Researcher: The target is the ubiquitin-like-conjugating enzyme ATG10 from Saccharomyces: MIPYQEWHSQLQSLYDSQIFHNWALCQDVHLNDEKDGLLLRLIPTRQLQKNTERIENKLLNHIELYLTYSKVYNEPLLLLRIWEEKSIDGIPMTKLMLPTDIESLLDVQGKFQLGLDTIINLEGSVWYSFHPCDTSCIVGDQAEFMSTYLRRWVSIFIFSWLGYEDS

The starting minibinder is: MAEKLLEEIKNAKTFKELRKAVKNVKKFFGLSPSSSPYSIDLKNPEQKKLFYKFADAMYDFFKKQ

Computed backbone of the complex, before any changes:
């Protein structure tokens, strides 16, 4: 668990560090008005794109991540949308990728639950939540590790599988 | 040795080097190369602290970019 005030403070520090603005895959970084939620728009890695084409015969357009806080569980919440390209009668369109396709592509093997969540912002958007089995154990919420909690969370849940891109 | 793996991440200067180092770390914890986030059942307290050091070292690489 992480208290909301600690989440809010660490998220602002993370945003101010410009780590996502300097990330080559990250095309857009937006901190919400309350400064307790962060939206990232990413391009897929070359390897992820090749795997998606080979395994599912699909083309990825972009990935959206929304880093937010669950007041119910007192922990960070990662919301995810992956957009695929689809051609209908030669007309290119984008379509939201289904949770079962995301799980198959990422080979999560039941370690996480992808759930359907609704986050009402400007237009009532639909997102998939990423629920690790034991965030407290994985990230470390003991006092000696708390000051770097969000850094580890970002490293584990974002950089470890989305972050590797050369040119 | 886990210490060697940690040094590979800390010494990485390019994304190619980081990717190779993290692939070796994933193998050490029994994860597939393509798996999404480090979801590890860490029952040993010392392996848990080592895993945190890997996560911190990865973050430091991205901070330096």
């Amino acid at each position: 668990m992480i208290p909301y005030q600690e989440w809010h403070s660490q998220l602002q520090s993370l945003y101010d560090s410009q780590i996502f603005h300097n990330w080559a895959l990250c095309q857009d970084v937006h901190l919400n008005d309350e400064k307790d939620g962060l939206l990232l728009r990413l391009i897929p890695t070359r390897q992820l794109q090749k795997n998606t084409e080979r395994i599912e015969n699909k083309l990825l357009n972009h990935i959206e991540l929304y880093l937010t806080y669950s007041k119910v569980y007192n922990e960070p919440l990662l919301l995810l949308r992956i957009w695929e390209e689809k051609s209908i009668d030669g007309i290119p369109m984008t379509k939201l990728m289904l949770p079962t396709d995301i799980e198959s592509l990422l080979d999560v093997q039941g370690k996480f639950q992808l759930g359907l969540d609704t986050i009402i912002n400007l237009e009532g958007s639909v997102w998939y939540s990423f629920h690790p089995c034991d965030t407290s154990c994985i990230v470390g919420d003991q006092a000696e590790f708390m000051s770097t909690y969000l850094r580890r969370w970002v490293s584990i849940f974002i950089f470890s599988w989305l972050g590797y891109e050369d040119s | 040795m886990a210490e060697k793996l940690l040094e590979e991440i800390k010494n990485a200067k390019t994304f190619k080097e980081l990717r190779k180092a993290v692939k070796n770390v994933k193998k050490f914890f029994g994860l597939s190369p393509s798996s999404s986030p480090y979801s590890i059942d860490l029952k040993n307290p010392e392996q848990k602290k080592l895993f945190y050091k890997f996560a911190d070292a990865m973050y430091d690489f991205f901070k330096k970019q």

Modeller: All structures and outcomes here are computed, not measured by experiment.

Researcher: Binder F15, in helix 2, only grazes target G163 and E165. If the F15Y variant were made, would it lose grip on the target?

Modeller: No, its predicted grip stays about the same. Tyrosine rests against target A24 and Y164, with no evident benefit. The starting design remains the parent, the best so far, on which each variant is built.

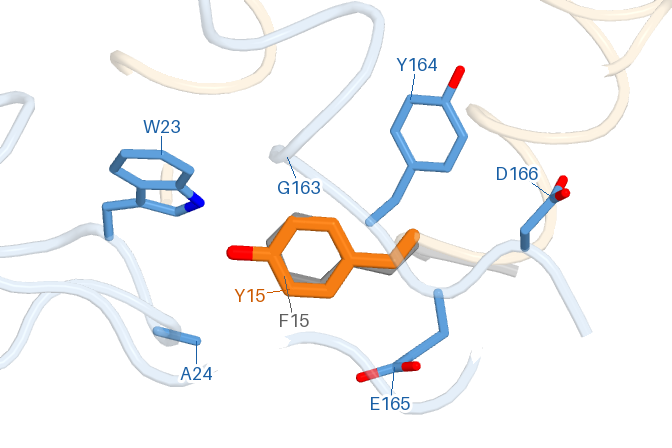
F15Y near target A24 and Y164, with the old side chain gray, the new one orange and target residues blue. These views use one predicted model apiece and draw its polar contacts as dashes; only those that persist from model to model count as bonds in the text.

Researcher: Binder F62, in helix 3, sits against target I19, W23, F159 and G163. If I introduce F62L, does binding go down?

Modeller: Yes, predicted binding drops, and no reliable pose emerges. Leucine is still hydrophobic, but probably cannot cover this partly aromatic patch as a flat ring does.

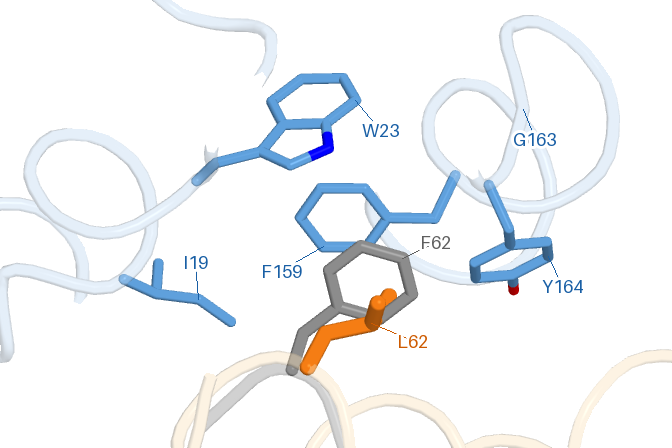
F62L beside target I19, W23 and F159.

Researcher: Binder loop residue P37 brushes target S160, while Y59 in helix 3 lies against target L14, I19 and R151. How does P37V with Y59Q affect recognition of the target?

Modeller: Predicted recognition suffers greatly, and the binder's placement becomes uncertain. Losing the tyrosine's broad packing surface is a plausible cause, though the two changes are not separated here.

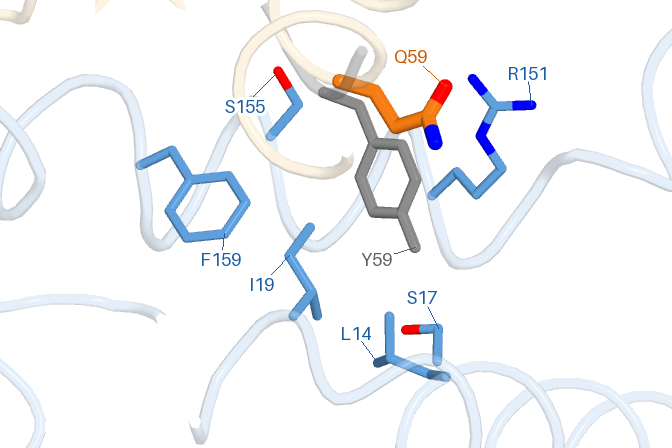
Y59Q near target L14, I19 and R151, with the variant overlaid on the parent's pose.

Researcher: How would F62V, at the binder ring facing target W23 and F159, change engagement?

Modeller: It weakens modelled engagement and leaves no dependable pose. Short, branched valine probably cannot reach across the patch.

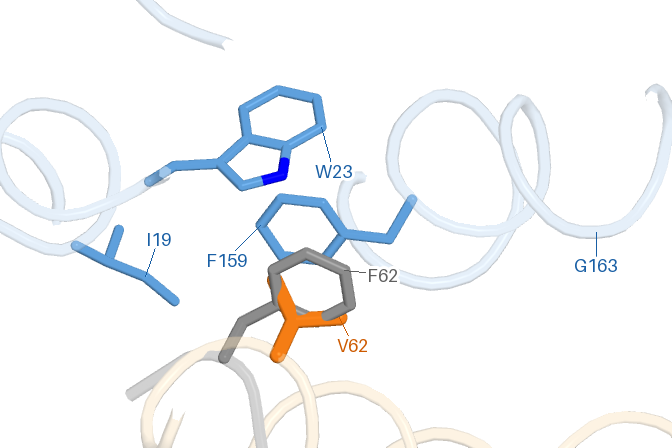
F62V with target I19, W23, F159 and G163.

Researcher: Binder Y59 and F62 both touch target I19. Does Y59W with F62E tend to improve or spoil binding?

Modeller: It is predicted to spoil it badly, with no clear bound arrangement. Glutamate would bring charge into a hydrophobic patch, and tryptophan may be too bulky. Either could contribute.

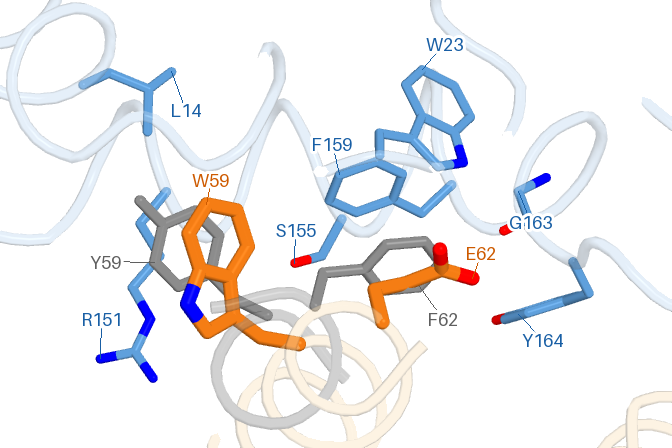
Y59W and F62E near target L14, W23, R151 and F159.

Researcher: Binder F51, in helix 3, leans on target I156. Would F51L likely compromise the hold?

Modeller: Unlikely; the predicted hold stays much the same. Leucine gives up that contact and only skims target I138, suggesting that this ring contributes little in the parent.

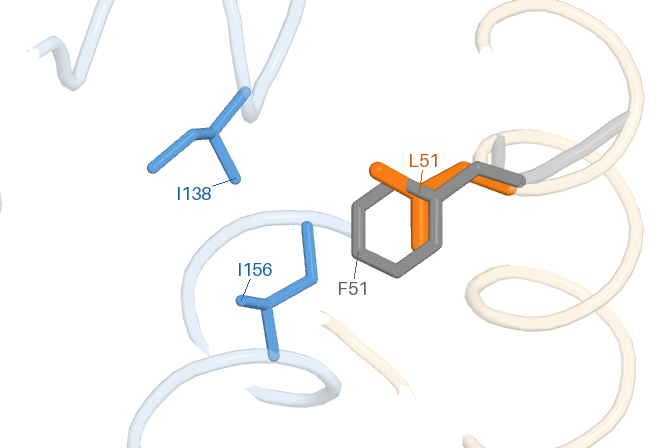
F51L beside target I138 and I156.

Researcher: In helix 3, binder A55 touches target R152 and I156 and makes a backbone hydrogen bond to S155. Binder M58 meets target F159 and Y164. Would a variant with A55G and M58L lose grip?

Modeller: No, its computed grip is about the same. Glycine keeps the hydrogen bond, which needs no side chain, and leucine contacts target S155, F159 and S160. That preserved bond and substitute packing may explain the tolerance.

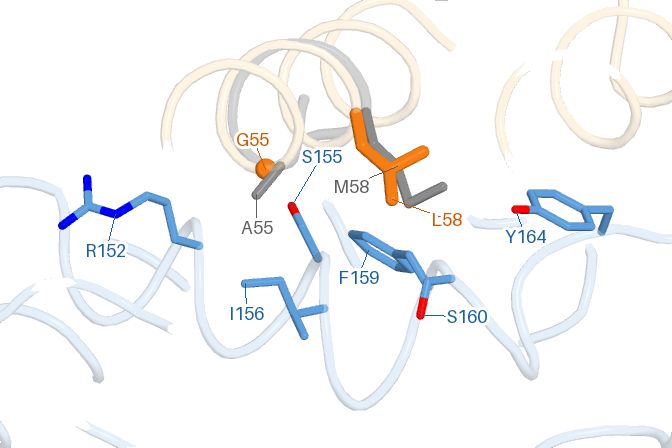
A55G and M58L near target R152, S155, I156 and F159.

Researcher: If I introduce F62W, enlarging the binder ring against target I19, W23 and F159, does binding go down?

Modeller: Yes, it drops in the prediction, without a trustworthy pose. Since smaller residues also lose ground, the patch seems to select for shape as well as hydrophobicity.

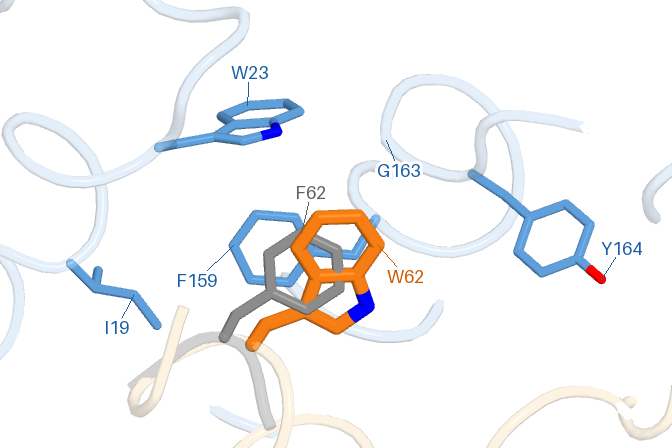
F62W among target I19, W23, F159 and Y164.

Researcher: Binder R19 in helix 2 contacts target Y164, and binder K49 in helix 3 contacts target F145. Help me understand the effect of R19Q with K49H on recognition.

Modeller: Predicted recognition looks essentially the same. Both new residues keep those partners, so packing may matter more than positive charge here.

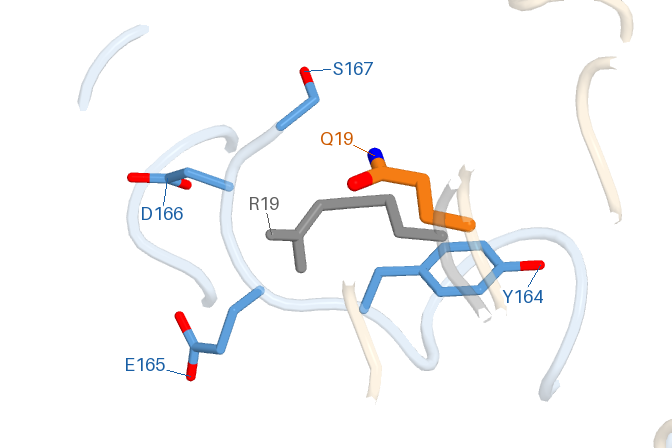
R19Q near target Y164, E165 and D166.

Researcher: Binder Y52, in helix 3, hydrogen-bonds to the backbone of target C137 and G140 and nestles against V139, G140, F145 and R152. How would Y52D change engagement, together with Y59Q at the ring touching target L14, I19 and R151?

Modeller: The pair sharply weakens predicted engagement, and no pose is convincing. Aspartate probably lacks the reach and surface to replace binder Y52, but its effect cannot be separated from that of Y59Q.

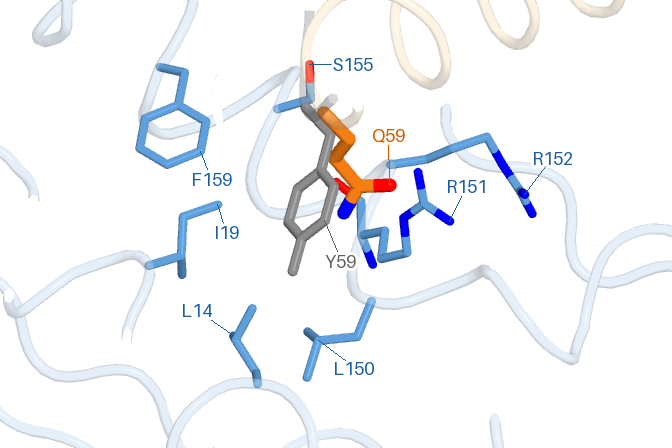
Y59Q near target L14, I19 and R151, with this double variant superimposed on the parent's pose.

Researcher: Does F15T, at the binder position that grazes target G163 and E165, tend to improve or spoil binding?

Modeller: It seems to do neither in the prediction. Threonine touches target Y164. With both tyrosine and threonine tolerated, this position looks peripheral.

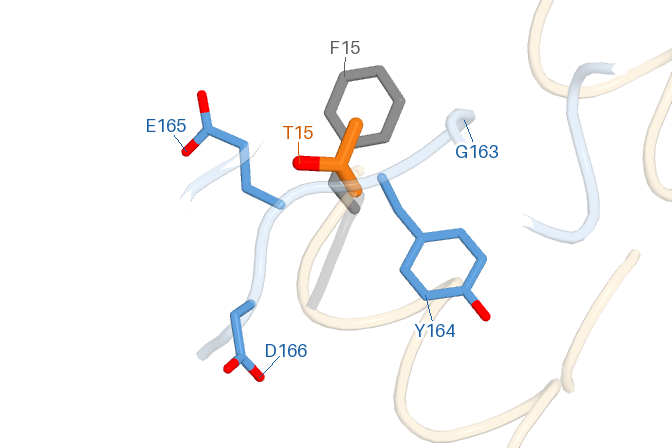
F15T beside target G163, Y164 and E165.

Researcher: Would F62A, removing the binder's ring from target I19, W23 and F159, likely compromise the hold?

Modeller: Yes, the hold is expected to weaken, and the pose is unresolved. A lone methyl group presumably leaves most of that patch uncovered.

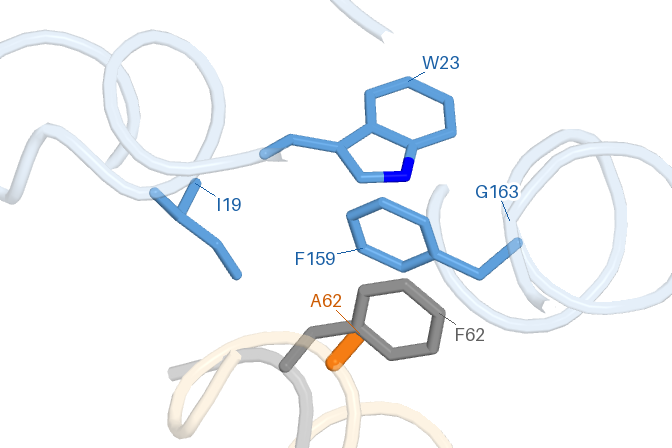
F62A facing target I19, W23 and F159.

Researcher: Binder Y59 rests on target L14, I19 and R151. If Y59R were made alone, would the variant lose grip?

Modeller: Yes, its predicted grip loosens greatly, with no reliable placement. Arginine would put positive charge beside target R151 and two hydrophobic side chains, a likely mismatch. This single change shows that binder position 59 is sensitive in its own right.

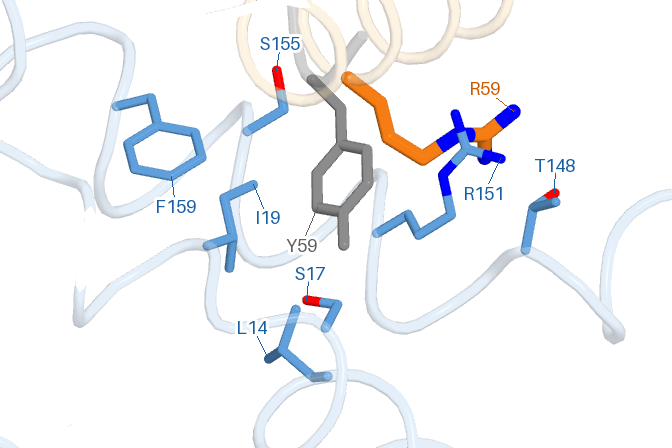
Y59R near target L14, I19 and R151, with the variant placed on the parent's pose.

Researcher: The parent is still the starting design, whose P37 hardly reaches target S160. If I introduce P37T, does binding go down?

Modeller: No, predicted binding goes up. Threonine hydrogen-bonds to target S160 and the backbone of I156, while binder Y38 shifts from those residues to target F157. Proline cannot donate hydrogen bonds, so the new bonds plausibly explain the gain. This variant becomes the parent.

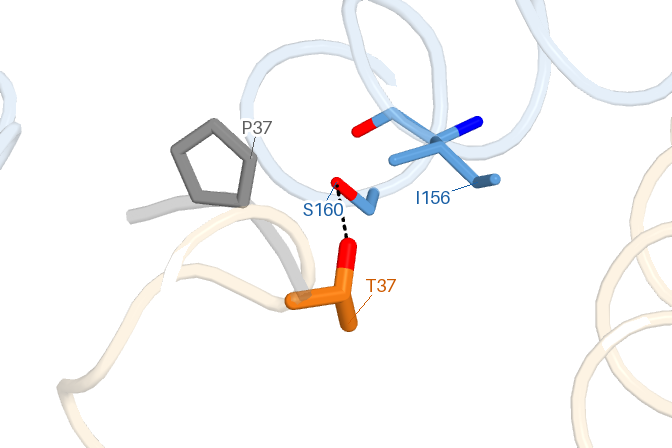
P37T with target I156 and S160, the old binder overlaid on the new pose.

Researcher: In this parent, binder F62 contacts target W23, F159 and G163. What does F62Y do to recognition?

Modeller: Modelled recognition is essentially unchanged. Tyrosine keeps those contacts, reaches target I19 and hydrogen-bonds to the backbone of G163. Retaining the six-membered ring probably preserves the fit, but the hydroxyl brings no clear advantage, so the parent keeps F62.

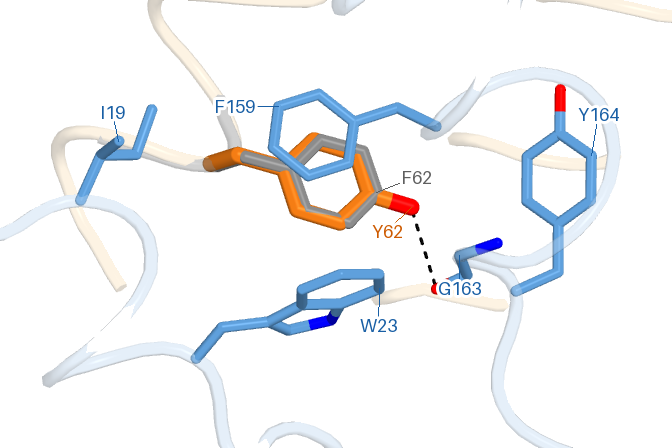
F62Y beside target I19, W23, F159 and G163.

Researcher: Binder loop residue S35 skims target D107, and binder A55 sits against target R152 and I156. How would S35L with A55Y change engagement?

Modeller: Predicted engagement weakens severely, leaving no credible pose. Tyrosine may be too large for the alanine's space against the target helix, although S35L could also contribute.

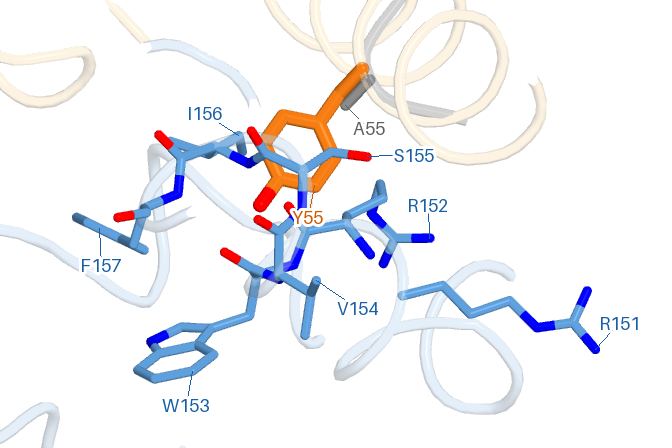
A55Y near target R152, S155 and I156, with the variant superimposed on the parent's pose.

Researcher: Binder S36, in the same loop, makes only glancing contact with target D107. Does S36P tend to improve or spoil binding?

Modeller: It is predicted to improve it greatly. Proline merely brushes target F112, so the contacts do not explain the gain. Its ring restricts the backbone and might hold the loop in a suitable shape. The parent now carries S36P and P37T.

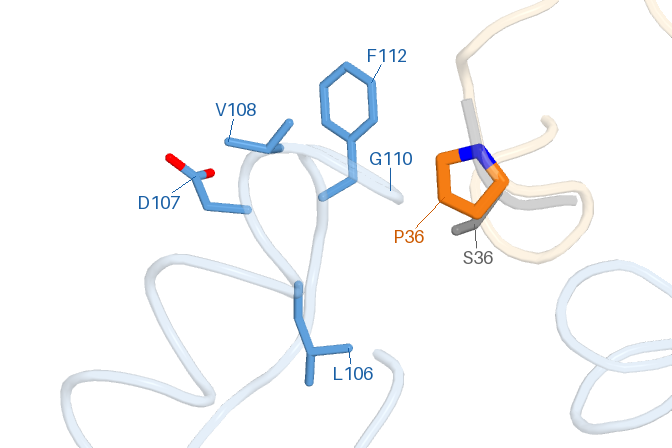
S36P near target L106, D107 and F112.

Researcher: In that loop, binder S34 has no consistent target contact, and T37 now only grazes target S160. Would S34V with T37P likely compromise the hold?

Modeller: Unlikely; the predicted hold tightens. Valine meets target L106, and the restored proline lies against target I156 and F157. Binder S35 also reaches target L106, and binder K26 hydrogen-bonds to the backbone of target S160. Added hydrophobic packing probably helps, though neither change can be credited alone. Both pass into the parent.

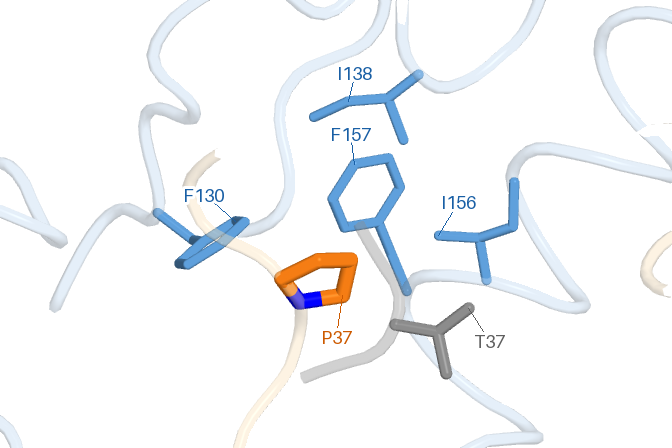
T37P near target F130, I156 and F157, with the old binder placed on the new pose.

Researcher: Binder R19 now touches target Y164 and forms a salt bridge with D166. Would the R19Y variant lose grip?

Modeller: No, its expected grip stays about level. Tyrosine contacts target F159, S160, G163 and Y164 and hydrogen-bonds to the backbone of F159. However, the salt bridge goes, and binder L18 and V22 lose contact with target Y164. Gains and losses may cancel, and the parent keeps R19.

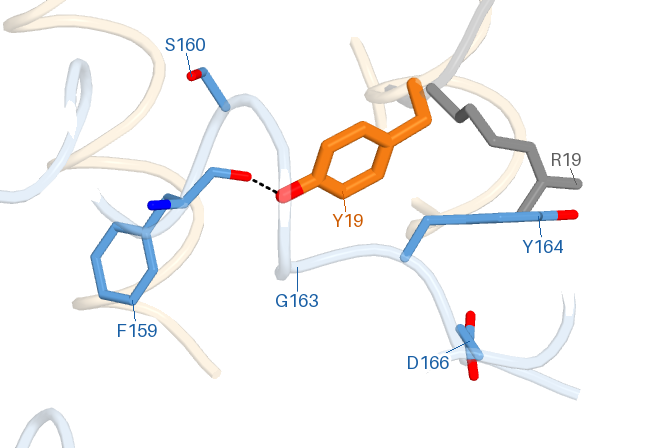
R19Y among target F159, S160, Y164 and D166.

Researcher: Which design is best overall?

Modeller: The one carrying S34V and S36P, with position 37 back at its starting proline. It has a confidently modelled interface and is predicted to bind far better than the start: MAEKLLEEIKNAKTFKELRKAVKNVKKFFGLSPVSPPYSIDLKNPEQKKLFYKFADAMYDFFKKQ

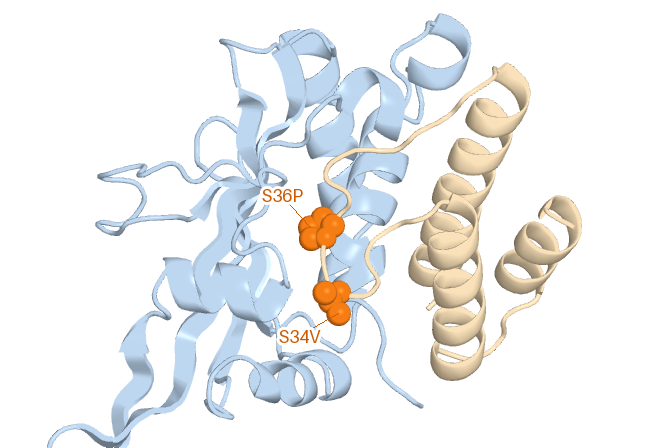
The final complex, with the target pale blue, the binder pale orange and the side chains changed by S34V and S36P as orange spheres.

Researcher: What does this target want from a binder?

Modeller: The predictions favor aromatic anchors on binder helix 3. Position 59 suits tyrosine, against target L14, I19 and R151. Position 62 suits phenylalanine or tyrosine, against target I19, W23 and F159. Binder Y52 combines packing with hydrogen bonds to the target backbone, and position 55 appears to need a small residue, though the evidence for both comes from paired changes.

They also favor a hydrophobic, proline-rich loop. In the final model, binder V34 covers target L106, binder P36 meets target F130, F157 and W161, and binder P37 meets target I156 and F157. The choice at 37 may depend on its neighbours, since threonine outperforms proline in the starting loop.

Binder positions 15, 19, 49, 51 and 58 tolerate the changes considered. The predictions argue against arginine at 59 and against aliphatic residues or tryptophan at 62. More tentatively, they discourage glutamine or tryptophan at 59, acidic residues at 52 or 62, and bulk at 55.